# Redesigning a nanobody against a HEAT repeat protein

The starting design is a 118-residue nanobody that lies across the helices of its target, a HEAT repeat protein from Sphaerimonospora (possibly just one domain of it).

Target: MAIQKGIGLVAELAEHAGEVNIRGSCIELLGDAGEAEEVIRRFSIRLASENDPSVRADLAAAMAAAAIRVEESAERTAELCADLLADESAAVRFRVARVLLRARPTGVDLEHAESVLDTAYSEVRRTGGFRDEYA

Starting nanobody: QVQLVESGGGLVRPGGSLRLSCAASGSISIIFGAGWYRQAPGKQRELVARISSSNGTEYADSVKGRFTISRDNAKNAVYLQMNSLKPEDTAVYYCNALDLLTGLNLYWGQGTQVTVSS

In silico complex, binder last:
Amino acid sequence: MAIQKGIGLVAELAEHAGEVNIRGSCIELLGDAGEAEEVIRRFSIRLASENDPSVRADLAAAMAAAAIRVEESAERTAELCADLLADESAAVRFRVARVLLRARPTGVDLEHAESVLDTAYSEVRRTGGFRDEYA
Amino acid sequence: QVQLVESGGGLVRPGGSLRLSCAASGSISIIFGAGWYRQAPGKQRELVARISSSNGTEYADSVKGRFTISRDNAKNAVYLQMNSLKPEDTAVYYCNALDLLTGLNLYWGQGTQVTVSS
Repeated sequence: MAIQKGIGLVAELAEHAGEVNIRGSCIELLGDAGEAEEVIRRFSIRLASENDPSVRADLAAAMAAAAIRVEESAERTAELCADLLADESAAVRFRVARVLLRARPTGVDLEHAESVLDTAYSEVRRTGGFRDEYA
Repeated sequence: QVQLVESGGGLVRPGGSLRLSCAASGSISIIFGAGWYRQAPGKQRELVARISSSNGTEYADSVKGRFTISRDNAKNAVYLQMNSLKPEDTAVYYCNALDLLTGLNLYWGQGTQVTVSS
């Protein structure tokens, strides 16, 4: 109960905090600890209209982390993660691949995730826009 | 009640073209992403093409340069333009779509047969 009240406050900050780092940290916390299907639903809505690559990467990484926690929906998780691995933004692809390779969930094509990670890293480095995403 | 319906399959000679369509019936939104898969007899289902929520695309190596995935969000539809068809492309083609907004569901179509033969 106290965790659920804290999750509500974290969701409010993830959406409205003025500082980008606070929003990103709150998004990450929701991915790890929020109610998984609600996190997926909320962040899919935000992702549909979000254009900032850094915020898209935060949202996508949180969605992947939350989806992994829902074991009974493994096919949905695999398709969701495959979709995020095909995102237009190299930052999104990199962050999601990293989540998958760390968690190593069953049902996800980890060889594909490795290939995507390498390609996305090279693409970001070539453009000179690589950012430290903190582990 | 929500269904994905594929159309456009058929018999075509090598070198020919087909355009597959996948439309959602009901109130599903293909806001997040969609894909085309195929399954030949005795083989596992394989990805052919994917289009993401950001319109990023991914293609199987065997179809790159010949197939193009696209979508029309206003019509809630996904398309696969297949050019320079080969006998190896013969399969049942399935579309899928993620609806993460209303029901958190992955939907699959029932499939459409594509046969490339002399």

Numbering runs sequentially along each chain, with no antibody scheme. All structures and binding effects here come from computation rather than measurement.

The nanobody's CDR3 leucines rest along the target helices carrying I40 and L80, with F32 of CDR1 alongside. Its Y37, R50 and N96 converge on target E79, while CDR2 reaches the target loop at A86 to E88. Each design mutates the incumbent, the best nanobody so far.

## 1. R50->S and L106->Y

Binder R50 forms a salt bridge with target E79 and touches A82; binder L106 lies against target E75 and E79. The variant is predicted to be far less able to bind. No reliable pose emerges. Serine cannot replace the salt bridge, a plausible cost, though tyrosine may contribute.

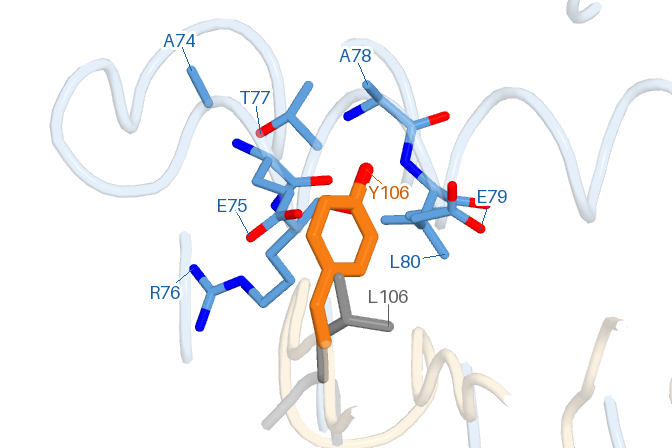
L106->Y near target E75, R76 and E79, with the old side chain gray, the new one orange and target residues blue. Each close-up shows one of several predicted models, with close polar atoms joined by dashes; the text counts only contacts that most of the models share.

## 2. I31->S and I51->L

Binder I31 in CDR1 only grazes target A48, as I51 in CDR2 does target D83. With these mutations, the nanobody is expected to bind much less readily. Its placement is uncertain, and such faint original contacts don't explain the loss.

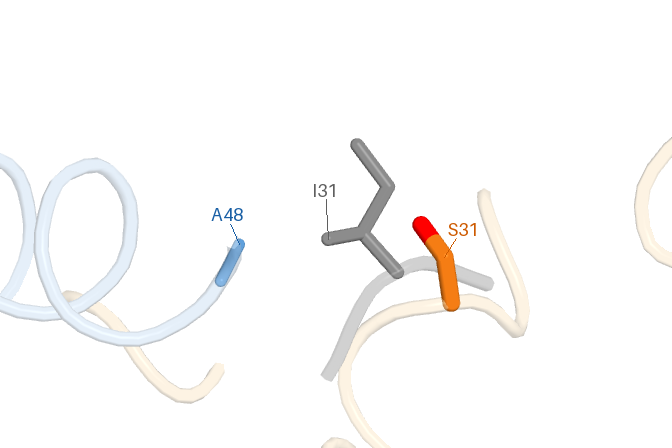
I31->S beside target A48.

## 3. R50->S and S54->N

Binder R50 again gives up its bridge to target E79, while S54 normally hydrogen bonds to target D87 and the E88 backbone. Predicted binding is greatly diminished, with no dependable pose. Both R50->S designs fare badly, suggesting the charge matters, but neither isolates it.

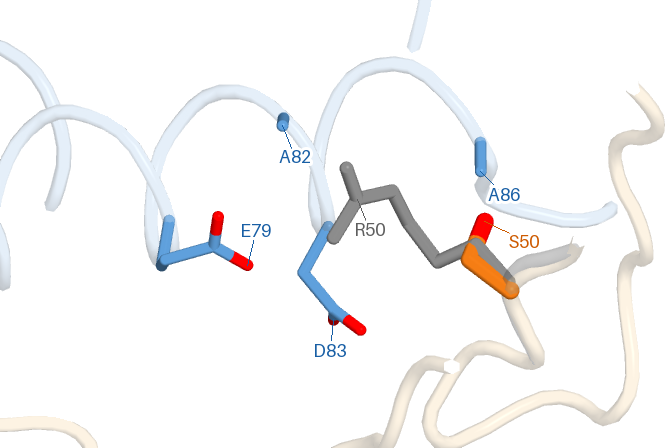
R50->S among target E79, A82 and D83.

## 4. E58->N and L106->W

Binder E58 in CDR2 hydrogen bonds to target H112, and L106 sits against target E75 and E79. All told, the variant is modelled to bind far more weakly. It finds no convincing pose; tryptophan may be too large for the leucine's place.

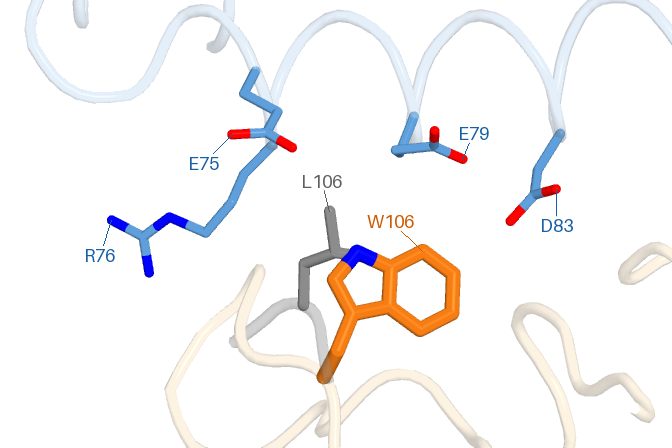
L106->W near target E75, R76 and E79.

## 5. I51->T and L101->Y

Binder I51 brushes target D83, and L101 in CDR3 rests on target I45. For this pair, computed binding suffers badly. Without a trustworthy pose, disruption of the hydrophobic leucine-isoleucine contact is only a guess.

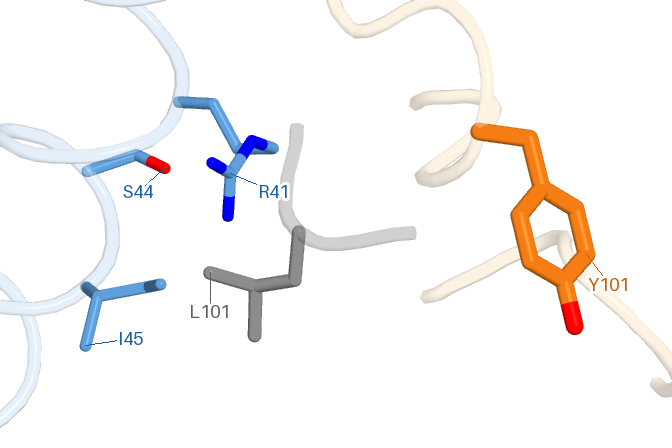
L101->Y near target R41, S44 and I45.

## 6. S54->M and L106->R

Binder S54 hydrogen bonds to the target's D87 and E88 loop, and L106 covers target E75 and E79. Against the incumbent, the variant is predicted to bind far more weakly. No pose is well defined. Methionine lacks serine's hydroxyl, and arginine, though attractive beside glutamates, would also approach target R76.

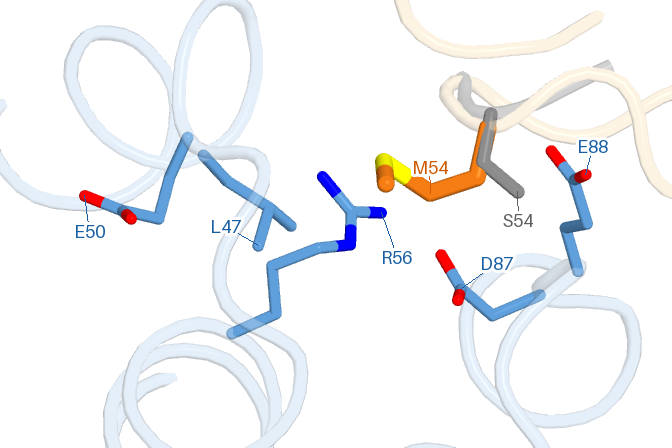
S54->M near target R56, D87 and E88.

## 7. T102->N and L104->F

In CDR3, T102 has no lasting target contact, while L104 touches target E37 and R41 and hydrogen bonds through its backbone to R76. The variant is predicted to be better able to bind, and becomes the incumbent.

F104 keeps the backbone bond and nestles among target E37, I40, A67, V70, R76 and L80. The ring probably fills a largely hydrophobic pocket between helices. N102 still makes no steady contact, though its effect isn't separated. Binder G33 gains a backbone bond to target D83, and binder E58 loses its bond to target H112.

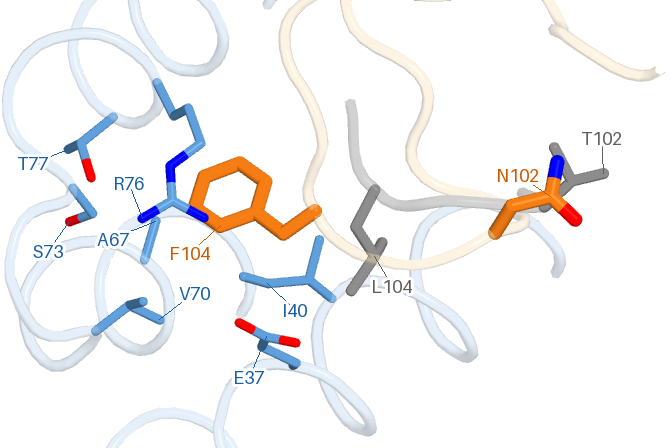
L104->F and T102->N, with target I40, A67, V70 and R76.

## 8. S53->H and G56->I

In CDR2, S53 hydrogen bonds to target D83 through side chain and backbone, and G56 skims target A86 and E88. The nanobody is now expected to bind more readily, so both mutations carry forward.

H53 retains the bonds to target D83, adds one to D87 and leans against L84. I56 settles on target A86 and D87. Histidine seems suited to bridging the aspartates, while isoleucine adds surface that glycine lacks. Either could drive the gain, which comes despite binder F32 losing target M63 and D83.

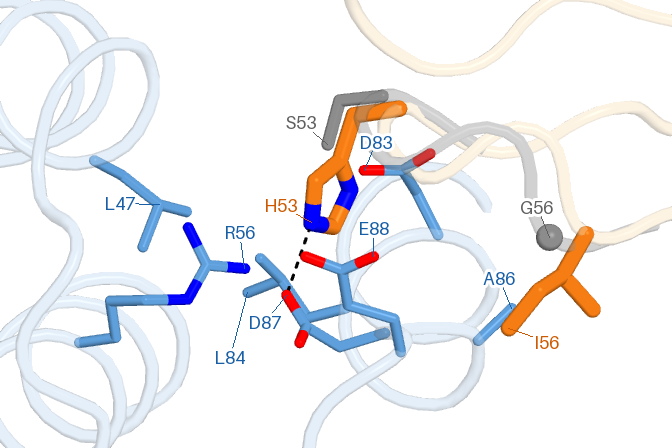
S53->H and G56->I along target D83, L84, A86 and D87.

## 9. S54->D and L98->F

Binder S54 touches target D87 and E88, bonding to the latter's backbone; L98 in CDR3 lies on target E79 and L80. Modelled binding is sharply diminished, and no credible pose results. Aspartate may be repelled by the acidic loop, or phenylalanine may crowd the helix.

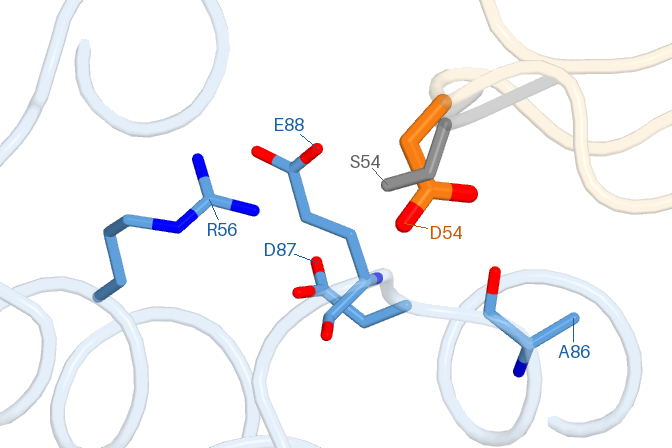
S54->D near target R56, D87 and E88.

## 10. S54->P and G103->R

Binder S54 holds the same target loop, and G103 in CDR3 scarcely reaches target R41. Overall, the variant is computed to bind far more weakly.

R103 gains a salt bridge to target E37, as does binder R50 to target D83. But P54 makes no steady contact, and binder S52 and G33 lose their bonds to target A86 and D83. Proline plausibly unsettles CDR2 more than the new bridges can offset.

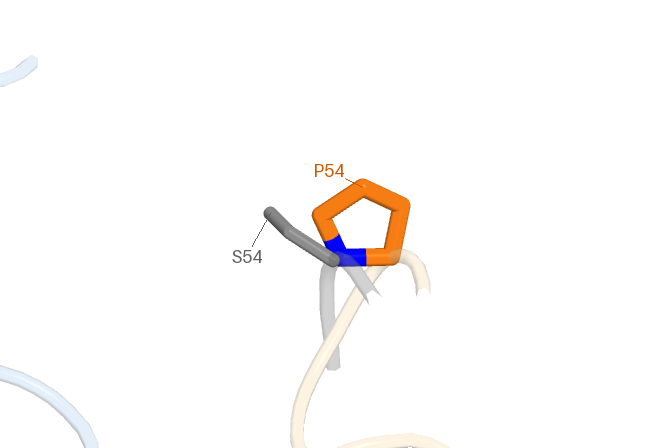
S54->P, with no target residue close enough to draw.

## 11. I56->L and N96->F

Binder I56 rests on target A86 and D87, and N96 hydrogen bonds to target E79. Here, predicted binding is essentially unaffected, and the incumbent stays.

L56 keeps the same partners. F96 lies against target E79, while binder L98 loses that contact. The ring's packing may compensate for the missing hydrogen bond.

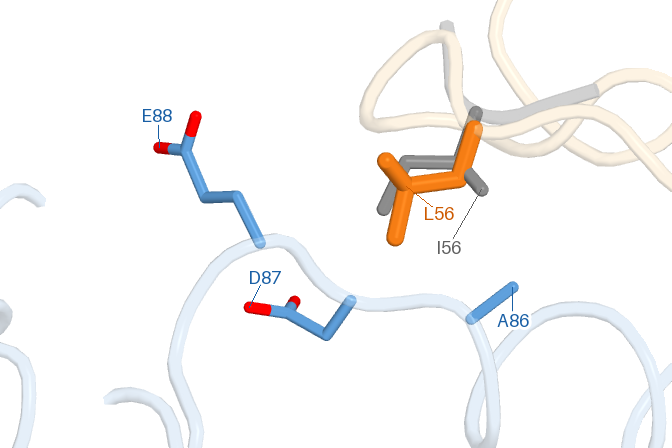
I56->L beside target A86, D87 and E88.

## 12. F32->L and I56->V

Binder F32 now touches target S44, and I56 covers target A86 and D87. Compared with the incumbent, the variant is expected to bind much more weakly.

L32 only brushes target M63, L80 and D83, and V56 contacts target A86 and E88. Both side chains shrink, so poorer filling is a likely cause.

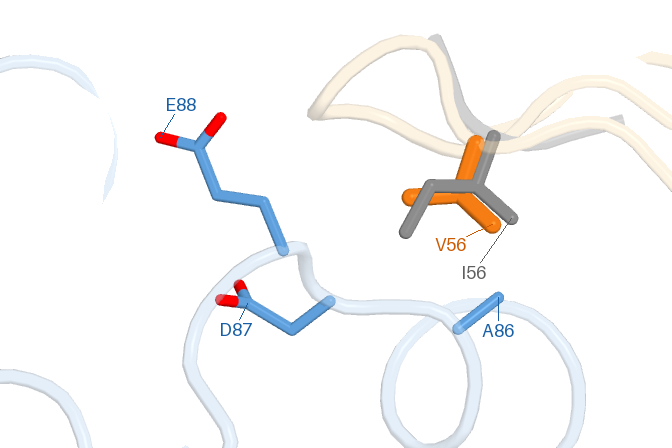
I56->V beside target A86, D87 and E88.

## 13. I56->P and L100->D

Binder I56 sits on target A86 and D87; L100 in CDR3 meets target I40, S44 and L80. The variant is predicted to be much less able to bind, and its pose is unresolved. Burying aspartate against hydrophobic residues should be costly, and proline may distort CDR2.

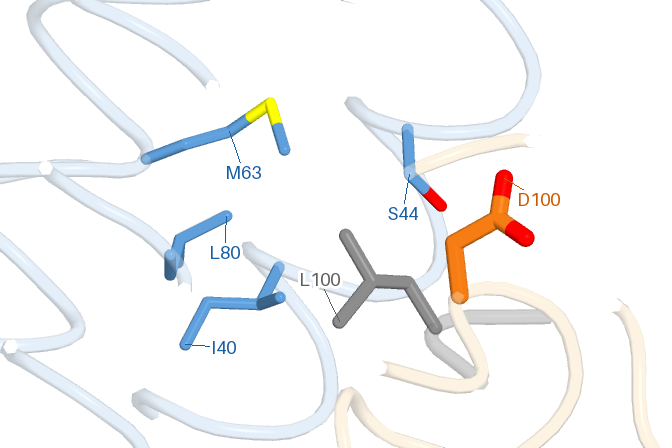
L100->D among target I40, S44, M63 and L80.

## 14. I30->K and I51->N

Binder I30 in CDR1 makes no steady contact, and I51 just reaches target D83. This nanobody is modelled to bind more readily and takes over as incumbent.

Neither new residue adds contacts. Binder F32, however, regains target M63, L80 and D83, while G33 loses its bond to target D83 and S54 its packing on target E88. An indirect loop adjustment is possible, but the contacts don't identify the responsible mutation.

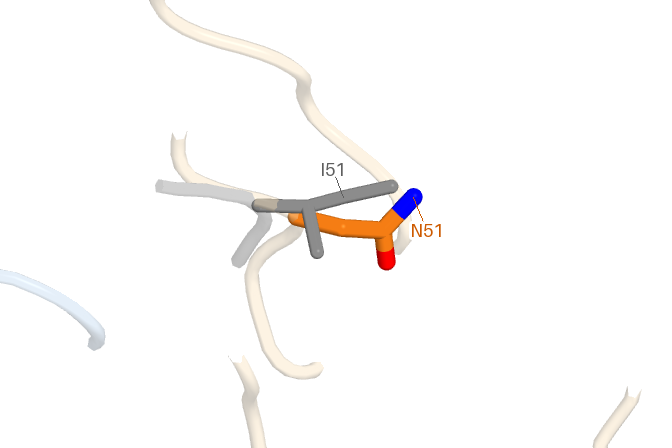
I51->N, with no target residue close enough to draw.

## 15. N51->D and L106->F

Binder N51 grazes target D83, and L106 lies along target E75, R76 and E79. Computed binding is severely diminished, with no reliable pose. Aspartate could repel target D83, and this is another larger replacement for L106 in a poorly faring pair.

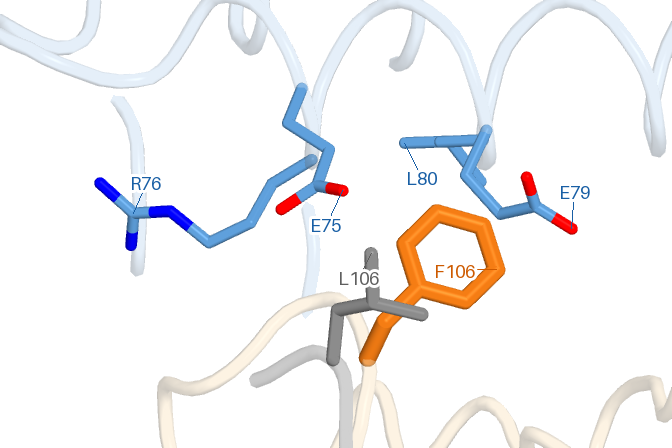
L106->F near target E75, R76 and E79.

## What this target wants

The best nanobody is design 14, carrying I30->K, I51->N, S53->H, G56->I, T102->N and L104->F. It is predicted to bind far better than the start, with a confidently modelled interface.

Final nanobody: QVQLVESGGGLVRPGGSLRLSCAASGSISKIFGAGWYRQAPGKQRELVARNSHSNITEYADSVKGRFTISRDNAKNAVYLQMNSLKPEDTAVYYCNALDLLNGFNLYWGQGTQVTVSS

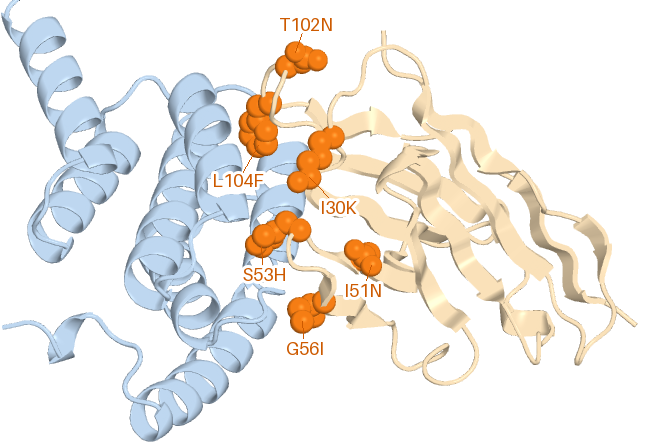
The final complex, with the target pale blue, the binder pale orange and mutated side chains as orange spheres.

The predictions favor hydrophobic side chains along the target helices: binder F104 in the pocket by target I40, A67 and V70, F32 by target M63 and L80, and leucines at binder positions 98, 100, 101 and 106.

They also favor donors and positive charges facing the target's acids. Binder Y37, R50 and N96 meet target E79, although position 96 appears to tolerate phenylalanine. Binder R45 and W108 meet target E75, and H53 spans target D83 and D87. At the target loop, serine is favored at binder position 54, and isoleucine or leucine at 56.

The predictions discourage removing binder R50, replacing S54, enlarging L106, shrinking F32, putting proline in CDR2, or adding aspartate near the target's acidic or hydrophobic patches. Every mutation comes paired with another, so these individual preferences remain inferences.